A nanobody interface with a Chloroflexota DUF4180 protein

A tyrosine on a helix, touched by all three binding loops of the starting nanobody, distinguished the site on the target, a DUF4180 domain-containing protein from Chloroflexota. Nothing was tested at the bench, so all structures and effects on binding are computational predictions.

Target sequence: MNYTLISTGNRSFLACSPDGPDSRVQSERDALDLVAACGENGTENLLLPAGCLNEDFFRLSTGLAGAILLKFSNYHIRCALVLSSEQAHRGRFAELVLEANRRNRELHFFTRSAEAERWLIDEGG

Starting nanobody: QLQLVESGGGLVQAGGSMRLSCAASRNIDNALNGWHRQAPGKQRELVAKINNRGTRYADSVKGRFTISRDNTKNTVYLQMNSLKVEDTAVYYCAALDYSNREEYWGQGTQVTVSS

The predicted pose of the binder on its target:
């Protein structure tokens, strides 16, 4: 998985991109690696495209989404996830998307990366 | 391996102060250090974190709690002022070591705030 620190004005975020199918986030350890990468780069803001997530993330019964997102929440990582429209409306996962987008200040789901980037740089805290 | 040992917890009246200490068995300069807490029936939550770039606090403790780190003693502190009953929890010291990307936890120390 590749990381790029993007800075605009007084805001910054760590942008993730896929580096092949074997580099996807699939465990709490991978979430901790992202927490560490944010800390080392001096940001609390993370852009996470769906291509960086193992497919089990989108199946709530695996517990993977809960484990990863809780780790981000525990470390106050402000995370924008960019999903396909199909993923955002998928079954029980769609309920997670709606709940997060309605109430969570540190987690938001998008279907367009430009909106995610604006959200990461517009919210100062 | 990194061992973390918390101390300083106990019983305190609301409005009081308490200082927690977390002694690390080796150098912690290249780490994200944190204090977390878990109240009965609740999820563990980050209270404060510190690395070489700065500090961050949960909204519920801003202005009341201060995290600091003494790298010559390999010790992380949490100064807790203006304590409230809702601060009652087991407090855990944690370190995320950047060099090996491993997370280490202490055993926890009980803080009880009575009215």
């Amino acid at each position: 998985m590749n990381y790029t620190l993007i800075s605009t004005g007084n805001r910054s975020f760590l942008a993730c991109s896929p580096d092949g199918p074997d580099s996807r986030v699939q465990s709490e350890r991978d979430a901790l690696d992202l927490v560490a990468a944010c800390g080392e780069n001096g940001t609390e803001n993370l852009l996470l495209p769906a291509g960086c997530l193992n497919e089990d993330f989108f199946r709530l019964s695996t517990g993977l989404a809960g484990a990863i997102l809780l780790k981000f929440s525990n470390y106050h990582i402000r995370c924008a996830l960019v999903l396909s429209s199909e993923q955002a409306h998928r079954g029980r996962f769609a309920e997670l998307v709606l709940e997060a987008n309605r109430r969570n200040r540190e987690l938001h789901f998008f279907t367009r990366s430009a909106e995610a980037e604006r959200w990461l740089i517009d919210e100062g805290g | 391996q990194l061992q973390l040992v918390e101390s300083g917890g106990g019983l305190v009246q609301a409005g009081g102060s308490m200082r927690l200490s977390c002694a690390a068995s080796r150098n912690i300069d290249n780490a994200l250090n944190g204090w977390h807490r878990q109240a009965p029936g609740k999820q563990r939550e980050l209270v404060a974190k510190i690395n070489n770039r700065g500090t961050r606090y949960a909204d519920s403790v801003k202005g009341r709690f201060t995290i600091s780190r003494d790298n010559t003693k390999n010790t992380v502190y949490l100064q807790m002022n203006s304590l409230k009953v809702e601060d009652t929890a087991v407090y855990y010291c944690a370190a995320l070591d950047y060099s090996n990307r491993e997370e280490y936890w202490g055993q926890g120390t009980q803080v009880t705030v009575s009215s």

Residues are numbered sequentially along each chain, without an antibody numbering scheme. The target tyrosine was Y75.

The first mutant changed R to K at position 53 and R to N at position 56, both in CDR2. R53 had hydrogen-bonded to the backbone of target E40 and touched G42, while R56 formed a salt bridge with target E44. The pair was expected to enhance affinity, and this became the best design so far. K53 kept only the G42 contact, and N56 hydrogen-bonded to target H76. A new salt bridge from binder D59 to target R105 may have helped offset the lost bonds.

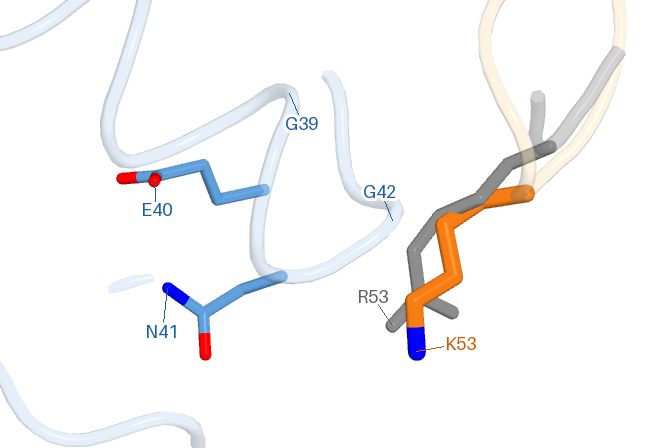
R to K at position 53 beside target G39 to G42, with the old side chain gray, the new one orange and target residues blue. Each close-up shows one of several predicted models, with close polar atoms joined by dashes; some don't hold up in repeat predictions, and the text doesn't count them.

Building on K53 and N56, the next mutant changed Y to F at position 98 and R to K at position 101, in CDR3. Y98 had rested on target A36, G39 and E40; R101 touched target A36, bonded to the D33 backbone and paired with E40. A large reduction in affinity was expected. F98 kept its neighbours, but K101 lost the links to D33 and E40, suggesting that lysine could not match arginine's reach and branched head.

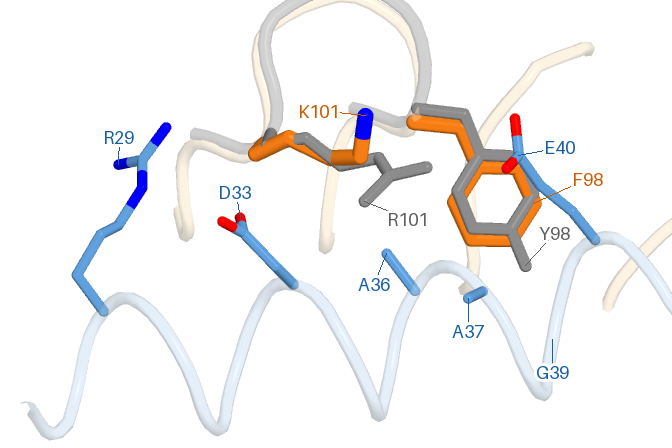
R to K at position 101 and Y to F at position 98, near target D33, A36 and E40.

Another mutant combined Y to W at position 57, Y to F at position 98 and E to R at position 103. Y57 in CDR2 had grazed target H76, and Y98 lay on the target's A36 helix. E103 in CDR3 touched target L32, paired with K71 and hydrogen-bonded to Y75. These mutations were expected to reduce affinity sharply. No reliable complex emerged, perhaps because R103 would repel target K71.

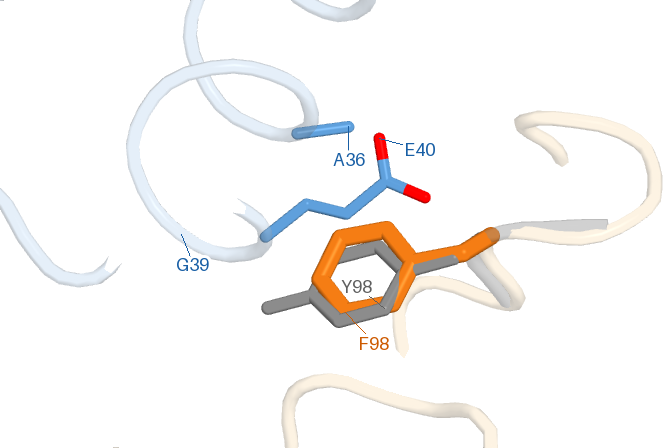
Y to F at position 98, overlaid on the earlier pose, near target A36, G39 and E40.

N to S at position 56 and Y to D at position 98 replaced the partners of target H76 and the A36 helix, respectively. Expected affinity fell far below that of the best design so far. The nanobody's placement was uncertain; aspartate may have been unsuitable because it removed a ring and put negative charge near target E40.

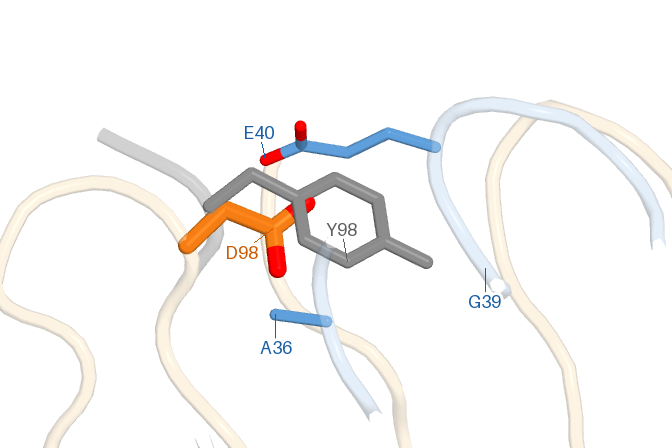
Y to D at position 98, with target A36, G39 and E40.

A to N at position 58 accompanied Y to S at position 98 and E to M at position 103. A58 in CDR2 had scarcely reached target H76, whereas Y98 covered the A36 helix and E103 engaged target K71 and Y75. Together they were expected to reduce affinity greatly. No dependable pose was found, plausibly because serine offers little surface and methionine cannot form a salt bridge.

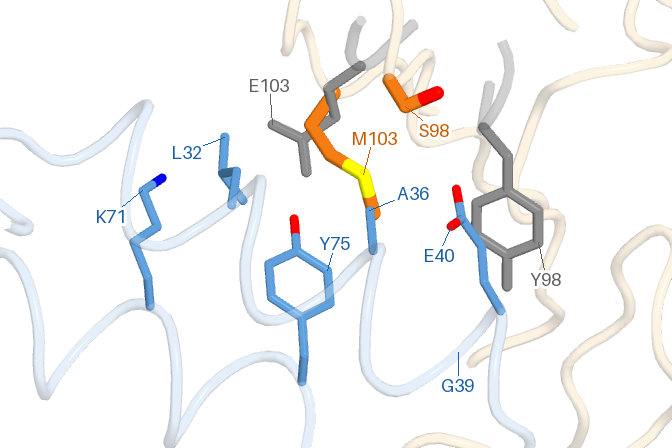
E to M at position 103 and Y to S at position 98, with target A36, E40, K71 and Y75.

The next mutant carried L to V at position 32, N to S at position 51 and A to S at position 58. Binder L32 in CDR1 had leaned on target Y75, N51 in CDR2 bonded to the backbone of target G39, and A58 brushed H76. Much lower affinity was expected. V32 still reached Y75, but S51 lost its bond, probably being too short, and binder K49 lost its hydrogen bond to the Y75 backbone.

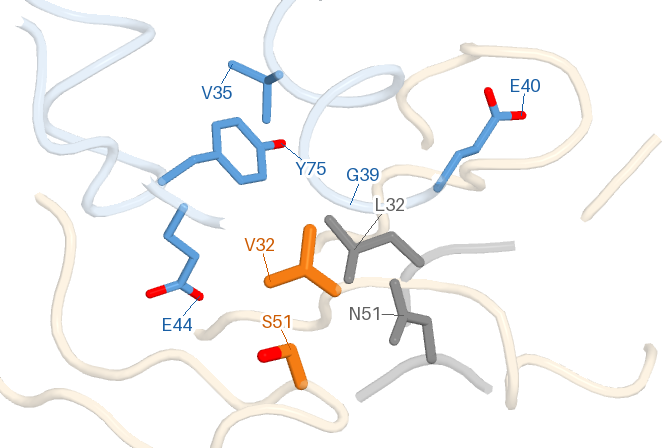
L to V at position 32 and N to S at position 51, near target G39, E44 and Y75.

K to L at position 53 and Y to R at position 98 altered residues lying against target G42 and the A36 helix. This was expected to reduce affinity severely. L53 moved onto target E40 and N41, and R98 formed salt bridges with D33 and E40. However, binder R101 lost its bond to the D33 backbone, so the arginines may have competed.

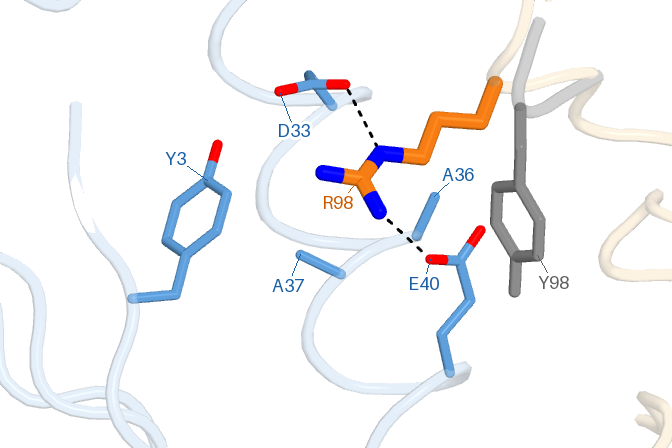
Y to R at position 98 near target D33, A36 and E40, with the old binder overlaid on the new pose.

Y to V at position 57 was paired with R to Q at position 101. Y57 had only skimmed target H76, while R101 engaged target D33, A36 and E40. A reduction in affinity was expected. V57 made no lasting contact and Q101 touched only D33, making the missing E40 salt bridge a likely cause, although binder N56 also lost its bond to H76.

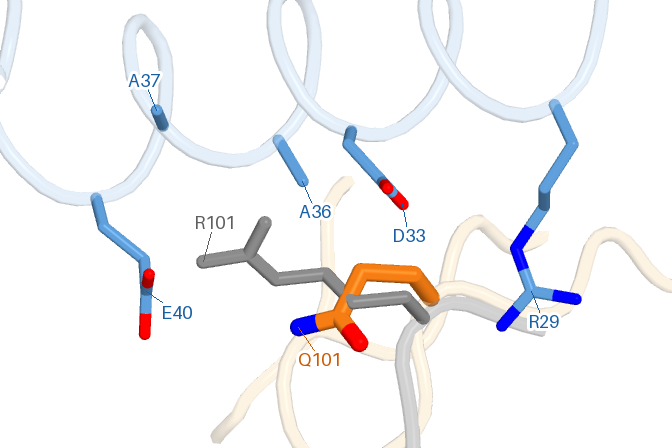
R to Q at position 101, with target D33, A36 and E40.

Within CDR3, L to D at position 96 and E to R at position 102 replaced a leucine lying on target L32, V35 and A36 and a glutamate paired with target R29. Predicted affinity dropped steeply. The complex could not be placed with confidence; a charge on the hydrophobic patch and repulsion from R29 could both have contributed.

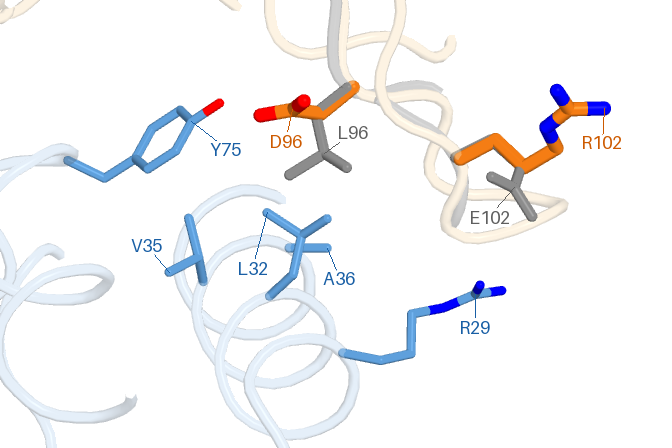
L to D at position 96 and E to R at position 102, overlaid on the earlier pose, near target R29, L32 and V35.

The same contacts were at stake when L to D at position 96 came with E to G at position 102. This too was expected to reduce affinity greatly. The pose was again unresolved, so repulsion from R29 could not be the whole explanation. Both mutants introduced D96 and removed the salt bridge, leaving those causes inseparable.

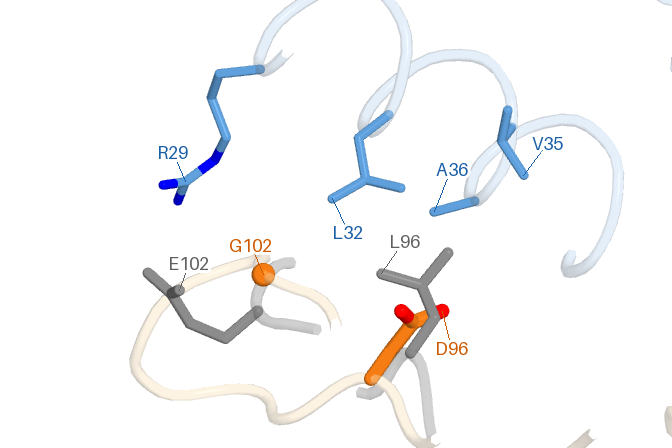
L to D at position 96 and E to G at position 102, overlaid on the earlier pose, near target R29, L32 and V35.

Y to R at position 57 and Y to R at position 98 replaced the rings near target H76 and on the A36 helix. A large loss of affinity was expected. R57 found no steady partner, and binder L32 left target Y75. R98 again paired with target D33 and E40, suggesting that extra salt bridges there did not ensure a better interface.

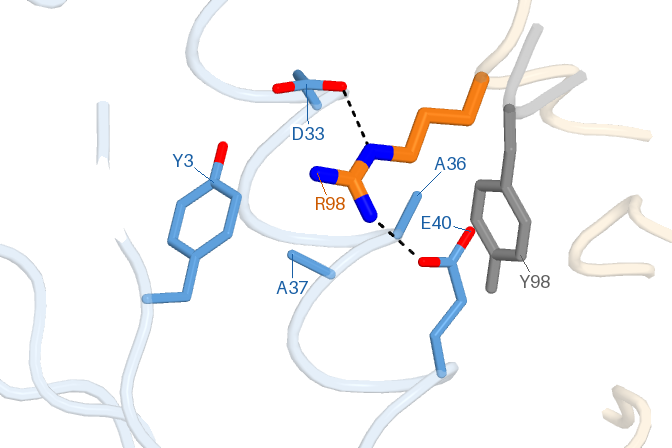
Y to R at position 98 beside target D33, A37 and E40, with the old binder overlaid on the new pose.

A further mutant changed L to Y at position 32, Y to N at position 57 and Y to N at position 98, which had adjoined target Y75, H76 and the A36 helix, respectively. It was expected to reduce affinity markedly. The nanobody shifted, with Y32 meeting target V35, Y75 and H76 while N98 hardly touched the helix. Added bulk at 32 or lost packing at 98 may have displaced it.

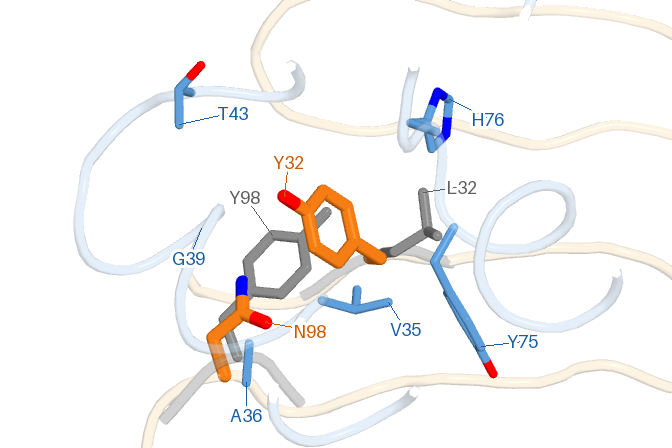
L to Y at position 32 and Y to N at position 98 near target V35, A36 and Y75, with the old binder overlaid on the new pose.

In CDR2, N to L at position 51, K to S at position 53 and A to Y at position 58 affected the bond to target G39, the packing on G42 and the faint contact with H76. Affinity was expected to fall substantially. No trustworthy pose was available to explain this, although leucine's side chain cannot make the hydrogen bond of N51.

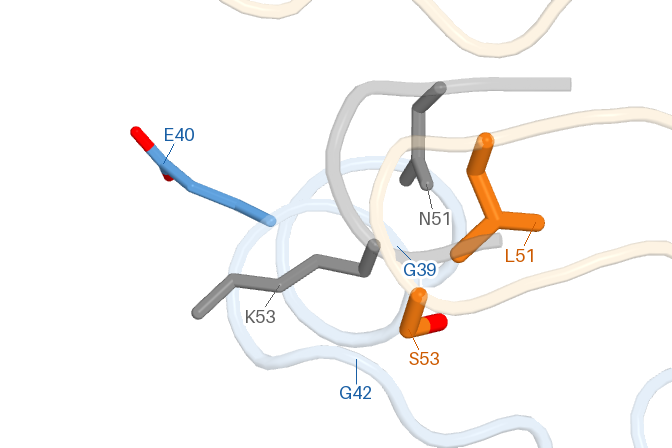
K to S at position 53 and N to L at position 51, with target G39, E40 and G42.

N to R at position 56, A to Y at position 58 and L to V at position 96 came next. N56 had bonded to target H76, A58 had grazed it, and L96 lay on target L32, V35 and A36. The combination was expected to enhance affinity and became the best design so far. R56 restored the salt bridge to target E44, Y58 hydrogen-bonded to E44 and rested on H76, and V96 met target L32 and Y75. Fuller engagement of E44 probably helped, but no mutation was isolated.

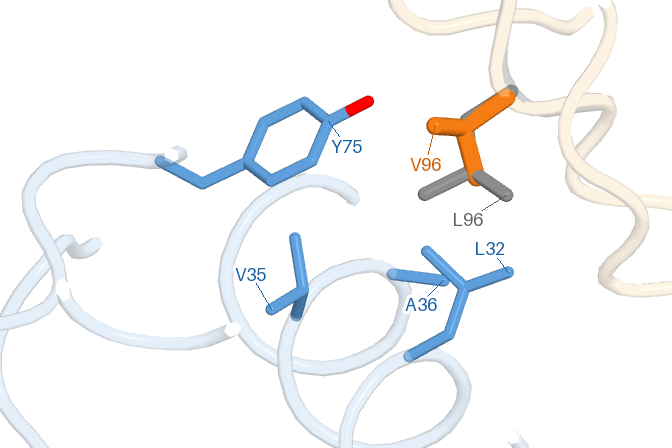
L to V at position 96, with target L32, V35, A36 and Y75.

From that design came Y to A at position 58, Y to F at position 98 and R to F at position 101. Y58 had engaged target E44 and H76, Y98 covered the A36 helix, and R101 bonded to target Y3, R29, D33 and E40. Greatly reduced affinity was expected. The binding geometry was uncertain, perhaps because all three side chains lost their polar groups.

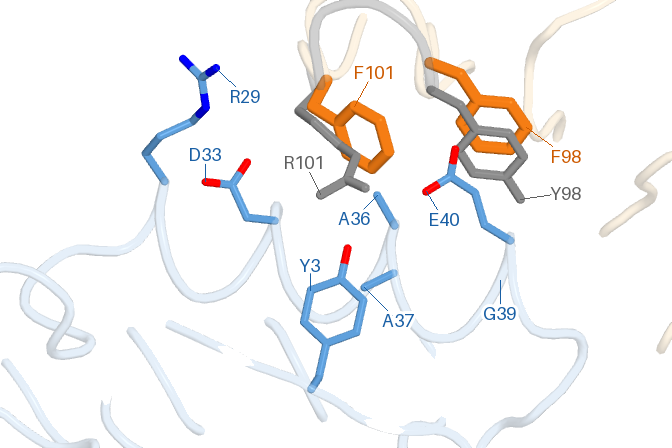
R to F at position 101 and Y to F at position 98, overlaid on the earlier pose, near target Y3, D33 and E40.

Y to E at position 58, Y to W at position 98 and E to Y at position 103 replaced partners of target E44, the A36 helix and K71, respectively. They were expected to reduce affinity heavily. No convincing pose resulted; E58 would likely repel E44, and Y103 could not balance the charge of K71.

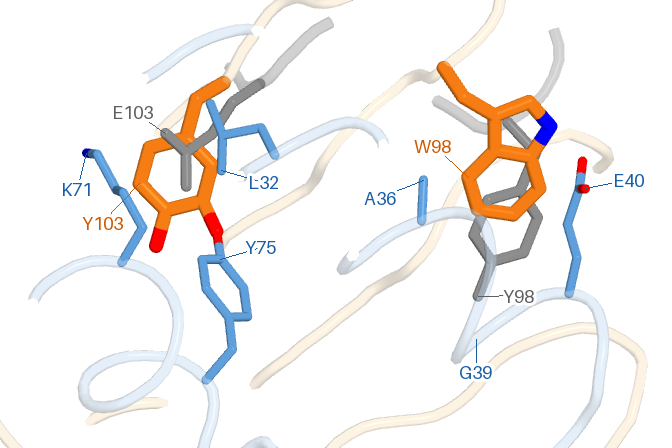
E to Y at position 103 and Y to W at position 98, with target A36, E40, K71 and Y75.

The best design overall carried K53, Y58 and V96, with position 56 back at its original arginine. Its expected affinity was far above that of the start, although the modelled interface was only moderately certain.

Final nanobody: QLQLVESGGGLVQAGGSMRLSCAASRNIDNALNGWHRQAPGKQRELVAKINNKGTRYYDSVKGRFTISRDNTKNTVYLQMNSLKVEDTAVYYCAAVDYSNREEYWGQGTQVTVSS

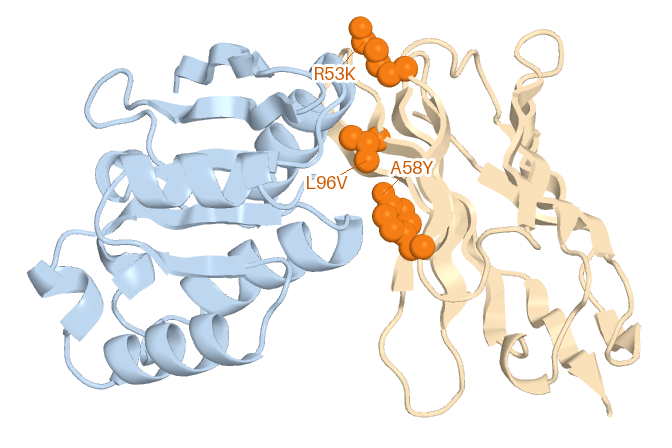
The final complex, with the target pale blue, the binder pale orange and side chains differing from the start as orange spheres.

The predictions favored a CDR3 with a compact hydrophobic residue at 96 against target L32 and Y75, tyrosine at 98 on the A36 helix, arginine at 101 toward target D33 and E40, and glutamates at 102 and 103 facing target R29 and K71. Elsewhere they favored binder L32 against target Y75, N51 on the target's G39 backbone, K53 beside target G42, and K49, R56 and Y58 around target E44. They disfavored mutants that put charge on the hydrophobic patch, set like charges together, or replaced binder N51, Y98 or R101. Because mutations always came in combination, each single-position preference remained an inference.